Engineer: The surface this minibinder covers is a stretch of strands, with a neighbouring helix and loops, on the Cyclic-phosphate processing Receiver domain-containing protein from Pseudomonas.

The target sequence is: MKVFLDDERPTPDGWIRAYWLDEVISLLLTGSVRLLSLDHDLGDDQRGTGYDVILWIEREVALNGFSPPTILIHSANPAAAQRMNAGVESVLRLVSESAKNLEVINERNGLWR

The 80-residue starting binder is: DEDEEIAEIFEIKFEELLERAERDPDDPDLRSQARQLIIAGKQFIELNRDNPRLVRRMARLLRRFRERLRRIERAARRAQ

A model of the two together, with the target as the first chain:
């Protein structure tokens, strides 16, 4: 499943459109999202932005071992895109550290064998 | 396979950004967008660690993208 979060741009062929933060979260919770492309500005910041999606993913990876999708950003807002890039880097670090931590735990439990 | 389709999407996005960079190497958004694609490609690799073919495919795409972008930047500097 490929998910496109945007309130204005045409949805690419073969993608599922979401308009709001809560819709993306519901799709992510299915475990079937493999690629996510995020705009930032969705028309009402009180209902969340694309950045809020990244923060939700970061929290779920850190706290619950959520397996995130690959995350793309298509925002035309340079300041928002920069913040969102930093958030995606944080998600990547958490995924990489989680993999390392599991490897260390497995090696210790298996006595390096 | 959906992850094979996703790798094809990345290939298209890399090429589109390289074409923009050739047309307008001073575009202020190029660095941010290049960084975003590189980070996303690394995420794809982490999420597909169990599929060496997909990992090698994306690693190759990332290497070519970085190399071609550097060549465009160097050519633009010489033209100035």
């Amino acid at each position: 499943m490929k998910v496109f979060l945007d309130d204005e741009r045409p949805t690419p062929d073969g993608w599922i459109r979401a308009y709001w933060l809560d819709e993306v979260i519901s799709l992510l919770l299915t475990g079937s999202v493999r690629l996510l492309s995020l705009d930032h500005d969705l028309g009402d910041d009180q209902r969340g932005t694309g950045y809020d999606v990244i923060l939700w993913i970061e929290r779920e990876v850190a706290l619950n071992g959520f397996s995130p999708p690959t995350i793309l950003i298509h925002s035309a807002n340079p300041a928002a895109a920069q913040r969102m890039n930093a958030g995606v880097e944080s998600v990547l670090r958490l995924v990489s550290e989680s993999a390392k931590n599991l490897e260390v735990i497995n090696e210790r439990n298996g006595l390096w064998r | 396979d959906e992850d094979e389709e996703i790798a094809e999407i990345f290939e298209i996005k890399f090429e589109e950004l390289l074409e923009r960079a050739e047309r307008d190497p001073d575009d202020p958004d190029l660095r941010s967008q290049a960084r975003q694609l590189i980070i996303a490609g690394k995420q794809f690799i982490e999420l597909n660690r169990d599929n060496p073919r997909l990992v090698r495919r994306m690693a190759r795409l990332l290497r070519r993208f970085r190399e071609r972008l550097r060549r465009i930047e160097r050519a633009a500097r010489r033209a100035q």

Analyst: The binder's first helix lies across target residues M1, K2, R34, L35, T70 and L72. Its second helix follows the target's loop and strand from P68 to I73 and the helix from N85 to A99. All the structures and binding outcomes here are computed predictions, not measurements.

Engineer: The first candidate has D to N at position 3 and I to Y at position 39. D3, in the first helix, forms a salt bridge with target R34, and I39, in the second, rests against target V88 and E89. What's the likely effect?

Analyst: Likely a large loss in binding. N3 only grazes target R34, and Y39 meets target E89 and L92 instead of V88. Either the missing charge or the bulky ring could be responsible. The starting sequence remains the working design.

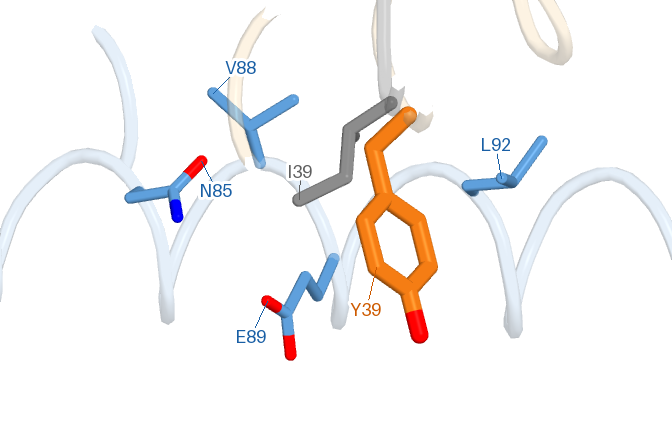
I to Y at position 39, with the old side chain gray, the new one orange, and target N85, V88, E89 and L92 blue. In every panel, a dashed line is a polar contact in that particular model; the text goes by what most predictions agree on, which may be fewer bonds.

Engineer: Next come Q to S at position 36 and I to L at position 39. Q36 touches target L72, I73 and N85 and hydrogen-bonds to the I73 backbone, while I39 touches target V88 and E89. How would you categorise the pair?

Analyst: Affinity-enhancing, by prediction. S36 hydrogen-bonds to target N85, L39 spans target N85, V88 and E89, and binder A40 now meets target L72. A smaller residue at 36 may let the helix settle closer, though neither mutation can take the credit alone. Both enter the working design.

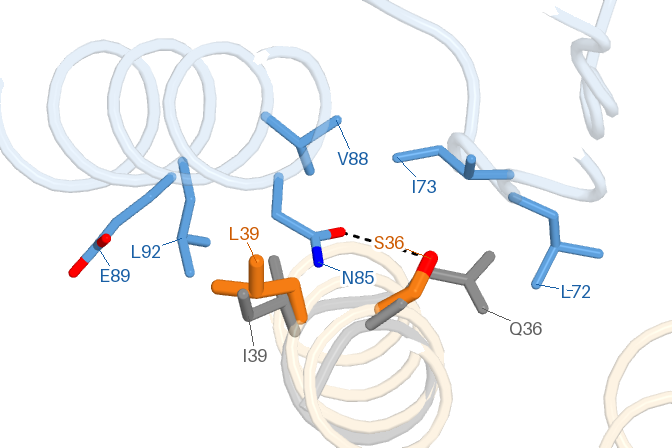
I to L at position 39 and Q to S at position 36, with target L72, I73, N85, V88 and E89.

Engineer: That leucine lies against target N85, V88 and E89. Is L to V at position 39 expected to increase affinity?

Analyst: No, a decrease is expected. V39 keeps target V88 and E89 but loses N85. Valine is shorter and less suited to helices, so it probably fills this space less well.

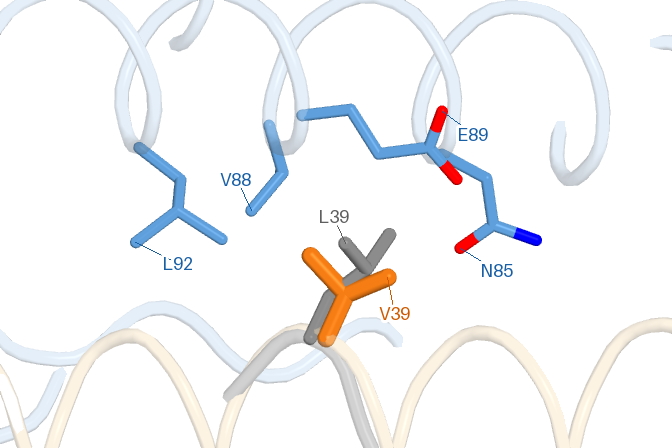
L to V at position 39, facing target N85, V88, E89 and L92.

Engineer: Does L to A at position 39, replacing the same leucine on the target helix, make a stronger binder than the working design?

Analyst: No, it is predicted to be much weaker. A39 hardly reaches target V88 and E89, and binder E2 stops packing against target M1. Together with valine, this suggests a cost that grows as the side chain shrinks. L39 stays.

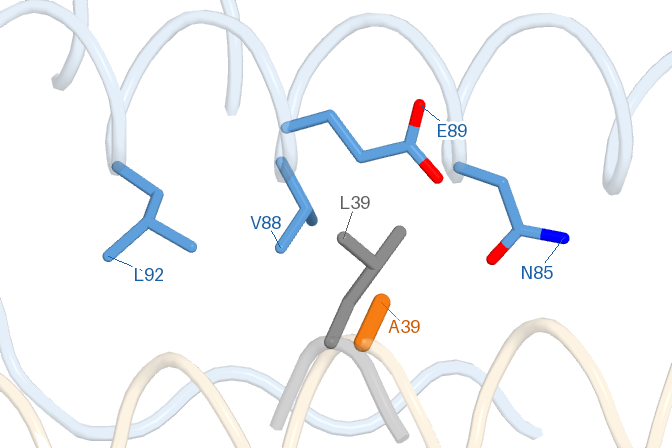
L to A at position 39, facing target N85, V88, E89 and L92.

Engineer: In the first helix, binder E5 forms a salt bridge with target K2. What's the likely effect of E to D at position 5?

Analyst: Likely no real change. The shorter D5 has no lasting target contact, while binder Q43 gains packing against target I71. The bridge may be worth little, as is common when water competes for the charges. E5 is kept.

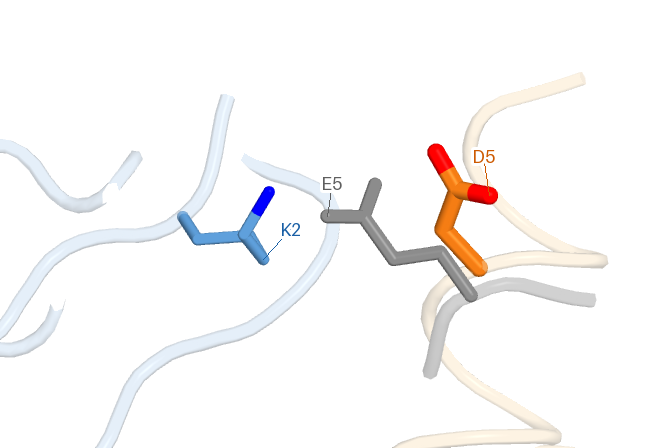
E to D at position 5, beside target K2.

Engineer: How would you categorise V to T at position 55? This valine is in the binder's third helix and makes no persistent contact with the target.

Analyst: Affinity-neutral in the model. T55 makes none either, and a side chain of similar shape away from the interface presumably disturbs little. V55 stays.

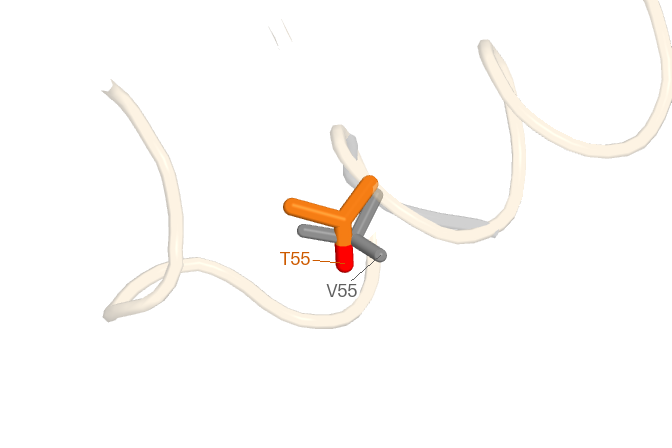
V to T at position 55, with no target residue near enough to draw.

Engineer: Binder N48, at the end of the second helix, just brushes target R34. Is N to T at position 48 expected to increase affinity?

Analyst: No, no change is expected. T48 brushes target R34 too. Binder E2 gains a salt bridge to that arginine but loses its packing against target M1, and binder L47 loses target P69. One small polar residue seems to serve as well as another, and N48 remains.

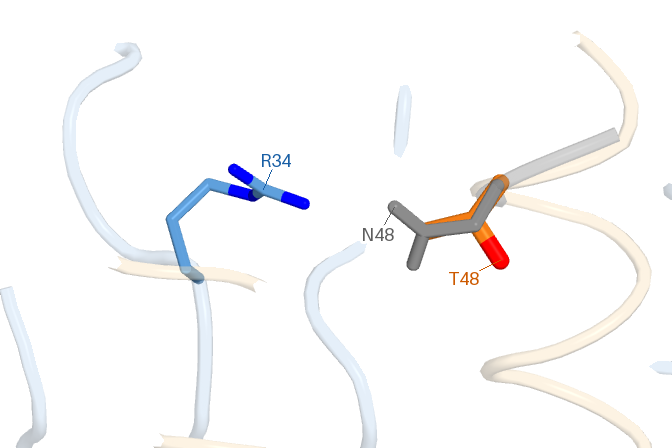
N to T at position 48, near target R34.

Engineer: Binder L47 sits against the target's loop prolines, P68 and P69. Is the candidate with L to Y at position 47 a stronger binder?

Analyst: No, it is predicted to be about equivalent. Y47 keeps both prolines and adds target T70 and V95. Binder S36 and Q43 gain contacts with the target strand, while binder E2 loses packing against target M1 and binder S32 loses a hydrogen bond to target N85. These shifts may cancel, and the mutation is not carried forward.

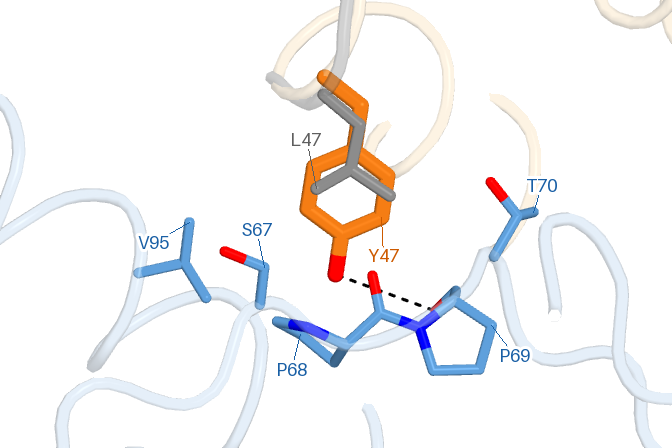
L to Y at position 47, with target P68, P69, T70 and V95.

Engineer: What's the likely effect of I to L at position 9? In the working design, this first-helix isoleucine leans on target K2.

Analyst: Likely no real change in binding. L9 only skims target W15 and L35, and binder E5 loses its bridge to target K2. Meanwhile binder S36 bonds to the backbone of target I73, and binder Q43 packs against target I71. The lost contacts appear minor or compensated. I9 stays.

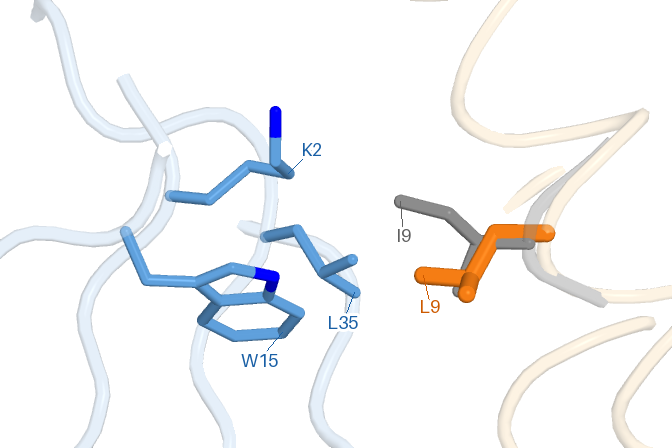
I to L at position 9, with target K2, W15 and L35.

Engineer: Categorise F to Y at position 10 together with S to R at position 32. F10 lies on target T70 and L72, and S32, in the second helix, hydrogen-bonds to target N85.

Analyst: Predicted to be strongly affinity-reducing. Y10 holds no stable target contact. R32 reaches target P78 but keeps only the backbone hydrogen bond to target N85. The tyrosine hydroxyl may be hard to bury, or the serine hydroxyl may be missed, and the pair cannot tell us which. Neither mutation is kept.

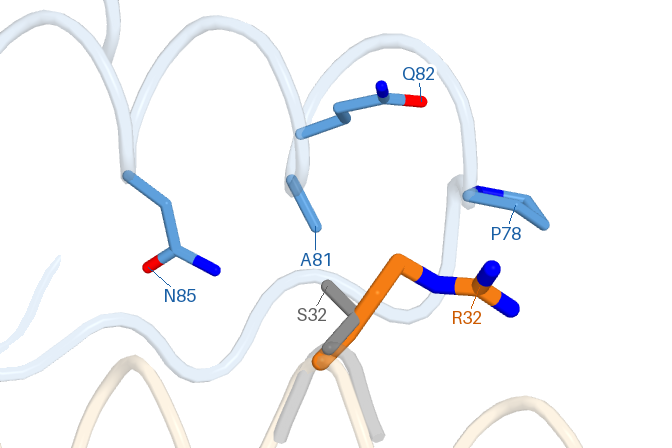
S to R at position 32, with target P78, A81, Q82 and N85.

Engineer: Binder D3 pairs with target R34, and binder L39 covers target N85, V88 and E89. Are D to M at position 3 and L to K at position 39 together expected to increase affinity?

Analyst: No, a large decrease is expected. M3 touches target R34 without the charge pairing. K39 forms a salt bridge with target E89 but leaves V88. Binder S32 also loses its bonds to target N85, and binder E2 its packing against target M1. The new bridge apparently cannot repay these losses, so both mutations are dropped.

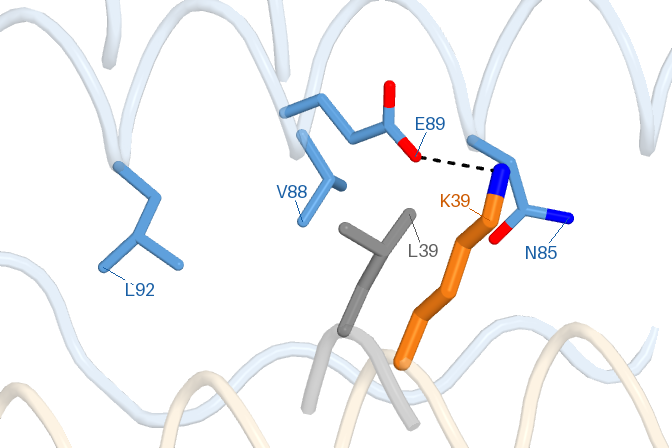
L to K at position 39, with target N85, V88, E89 and L92.

Engineer: Binder E2 touches target M1 and R34 and hydrogen-bonds to the M1 backbone. Does E to F at position 2 give a stronger binder?

Analyst: No, a weaker one is predicted. F2 lies against target M1, K2 and R34, but the hydrogen bond is gone. Binder I9 loses target K2, though binder S36 gains a bond to the backbone of target I73. A nonpolar ring probably suits this positively charged patch less than glutamate does, and E2 stays.

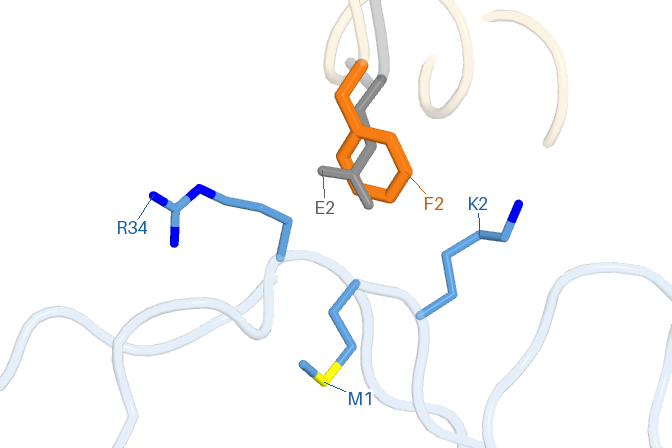
E to F at position 2, with target M1, K2 and R34.

Engineer: What's the likely effect of N to L at position 48, where asparagine lightly touches target R34?

Analyst: Likely a loss in binding. L48 has no sustained target contact. Elsewhere, packing against target M1 and S96 and a hydrogen bond to N85 disappear, while a salt bridge to target R34 and a bond to the I73 backbone appear. The position may prefer a polar residue, but its own contacts don't explain the loss. N48 is retained.

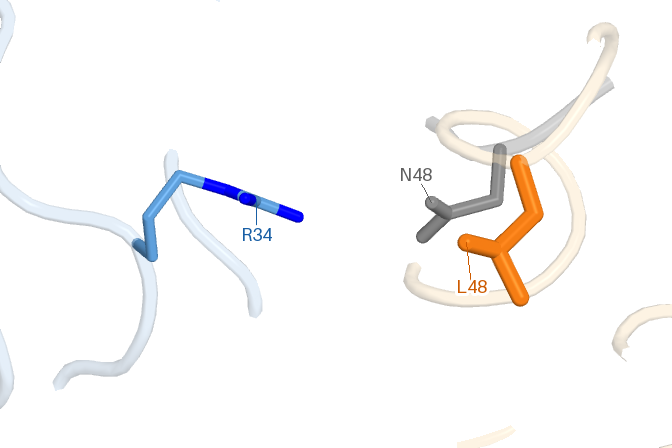
N to L at position 48, near target R34.

Engineer: How would you categorise N to H at position 48, starting from that same glancing contact with target R34?

Analyst: Affinity-neutral, as modelled. H48 likewise just grazes the arginine. That fits the idea that modestly sized polar residues are interchangeable here, and the working design is unchanged.

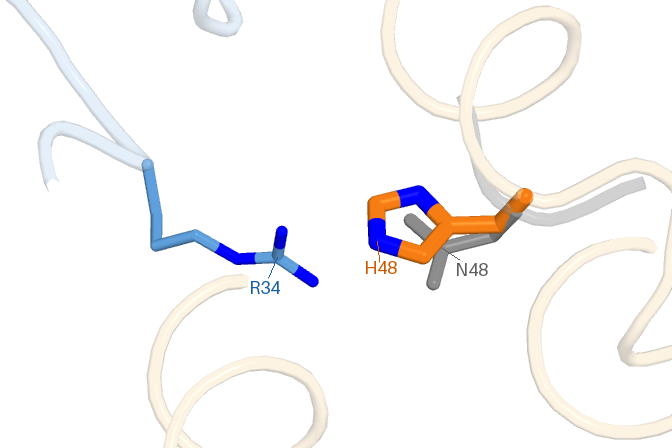
N to H at position 48, near target R34.

Engineer: Now take I to F at position 6 with L to M at position 47. I6 rests on target R34 and L35, and L47 on target P68 and P69. Is affinity expected to increase?

Analyst: No, it is expected to fall sharply. F6 adds target K2, and M47 trades target P69 for S67. Binder E2 loses its hold on target M1 and swaps packing against target R34 for a salt bridge. The larger ring may displace the start of the first helix, although methionine could also contribute. Neither is adopted.

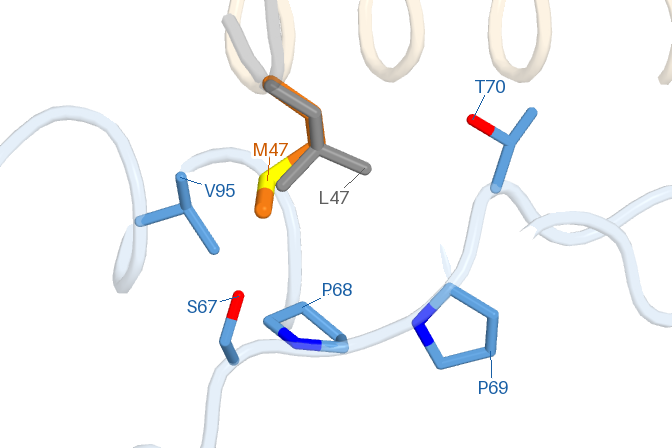
L to M at position 47, with target S67, P68, P69, T70 and V95.

Engineer: Binder S36 hydrogen-bonds to target N85, and binder N48 skims target R34. Is the candidate with S to T at position 36 and N to W at position 48 a stronger binder?

Analyst: No, it is computed to be far weaker. T36 keeps the bond and touches target I73, and W48 lies against target R34. However, binder A40 loses target L72, and binder E46 loses target S96. Extra bulk at either position might prop the second helix away from the target. Both mutations are left out.

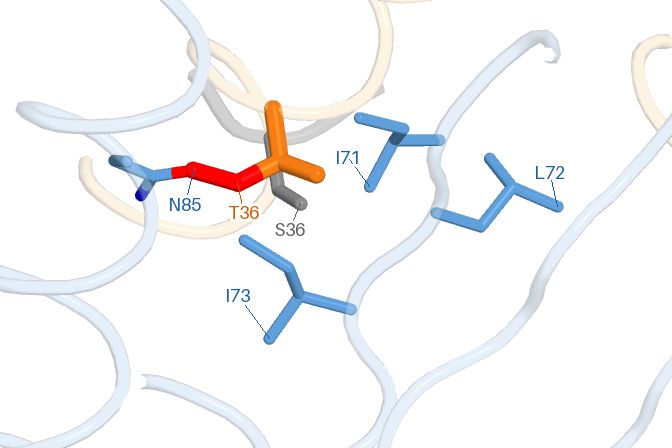
S to T at position 36, with target I71, L72, I73 and N85.

Engineer: In the second helix, binder Q43 hydrogen-bonds to the backbone of target I71 and touches target L92. What's the likely effect of Q to L at position 43?

Analyst: Likely a gain in binding. L43 gives up the hydrogen bond but nestles among target T70, I71, L92 and V95. This groove between strand and helix is largely nonpolar, so burying leucine there probably outweighs the lost bond. The mutation joins the working design.

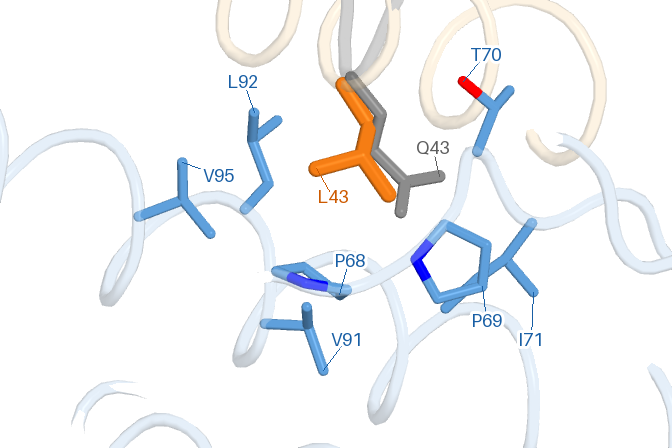
Q to L at position 43, with target T70, I71, V91, L92 and V95.

Engineer: Which design comes out best overall?

Analyst: The one with Q to S at position 36, I to L at position 39 and Q to L at position 43. It is predicted to bind far better than the start, and its interface is modelled with confidence.

Its sequence is: DEDEEIAEIFEIKFEELLERAERDPDDPDLRSQARSLILAGKLFIELNRDNPRLVRRMARLLRRFRERLRRIERAARRAQ

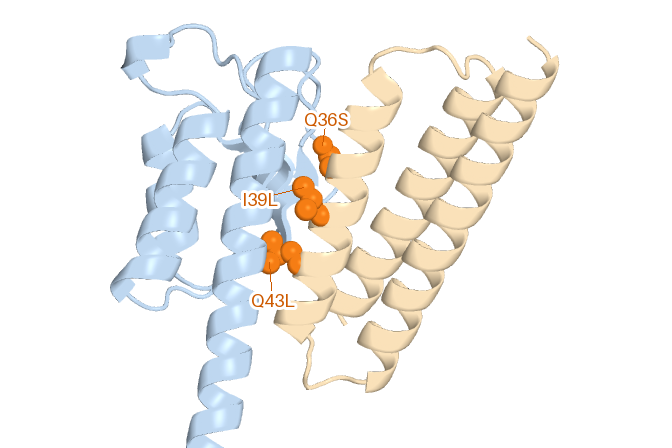
The whole final complex, with the target pale blue, the binder pale orange, and side chains that differ from the start as orange spheres.

Engineer: So what does this target want from a binder?

Analyst: The predictions favor leucines at binder positions 39 and 43, one against the target helix around V88 and the other in the groove by target I71, L92 and V95. They also favor a small polar serine at 36, with binder A40 against target L72, although that position only changes alongside others. Glutamate is preferred to phenylalanine at binder position 2. Paired mutations suggest, less firmly, keeping binder D3 for its charge, I6 and F10 for nonpolar packing, and S32 for hydrogen bonding.

Binder positions 5, 9 and 55 tolerate conservative swaps, 47 accepts tyrosine, and 48 accepts threonine or histidine. The predictions disfavor shrinking position 39 or putting leucine at 48, and possibly a ring or a charge at 39. Above all, they favor nonpolar side chains sized to fit where the binder's second helix meets the target.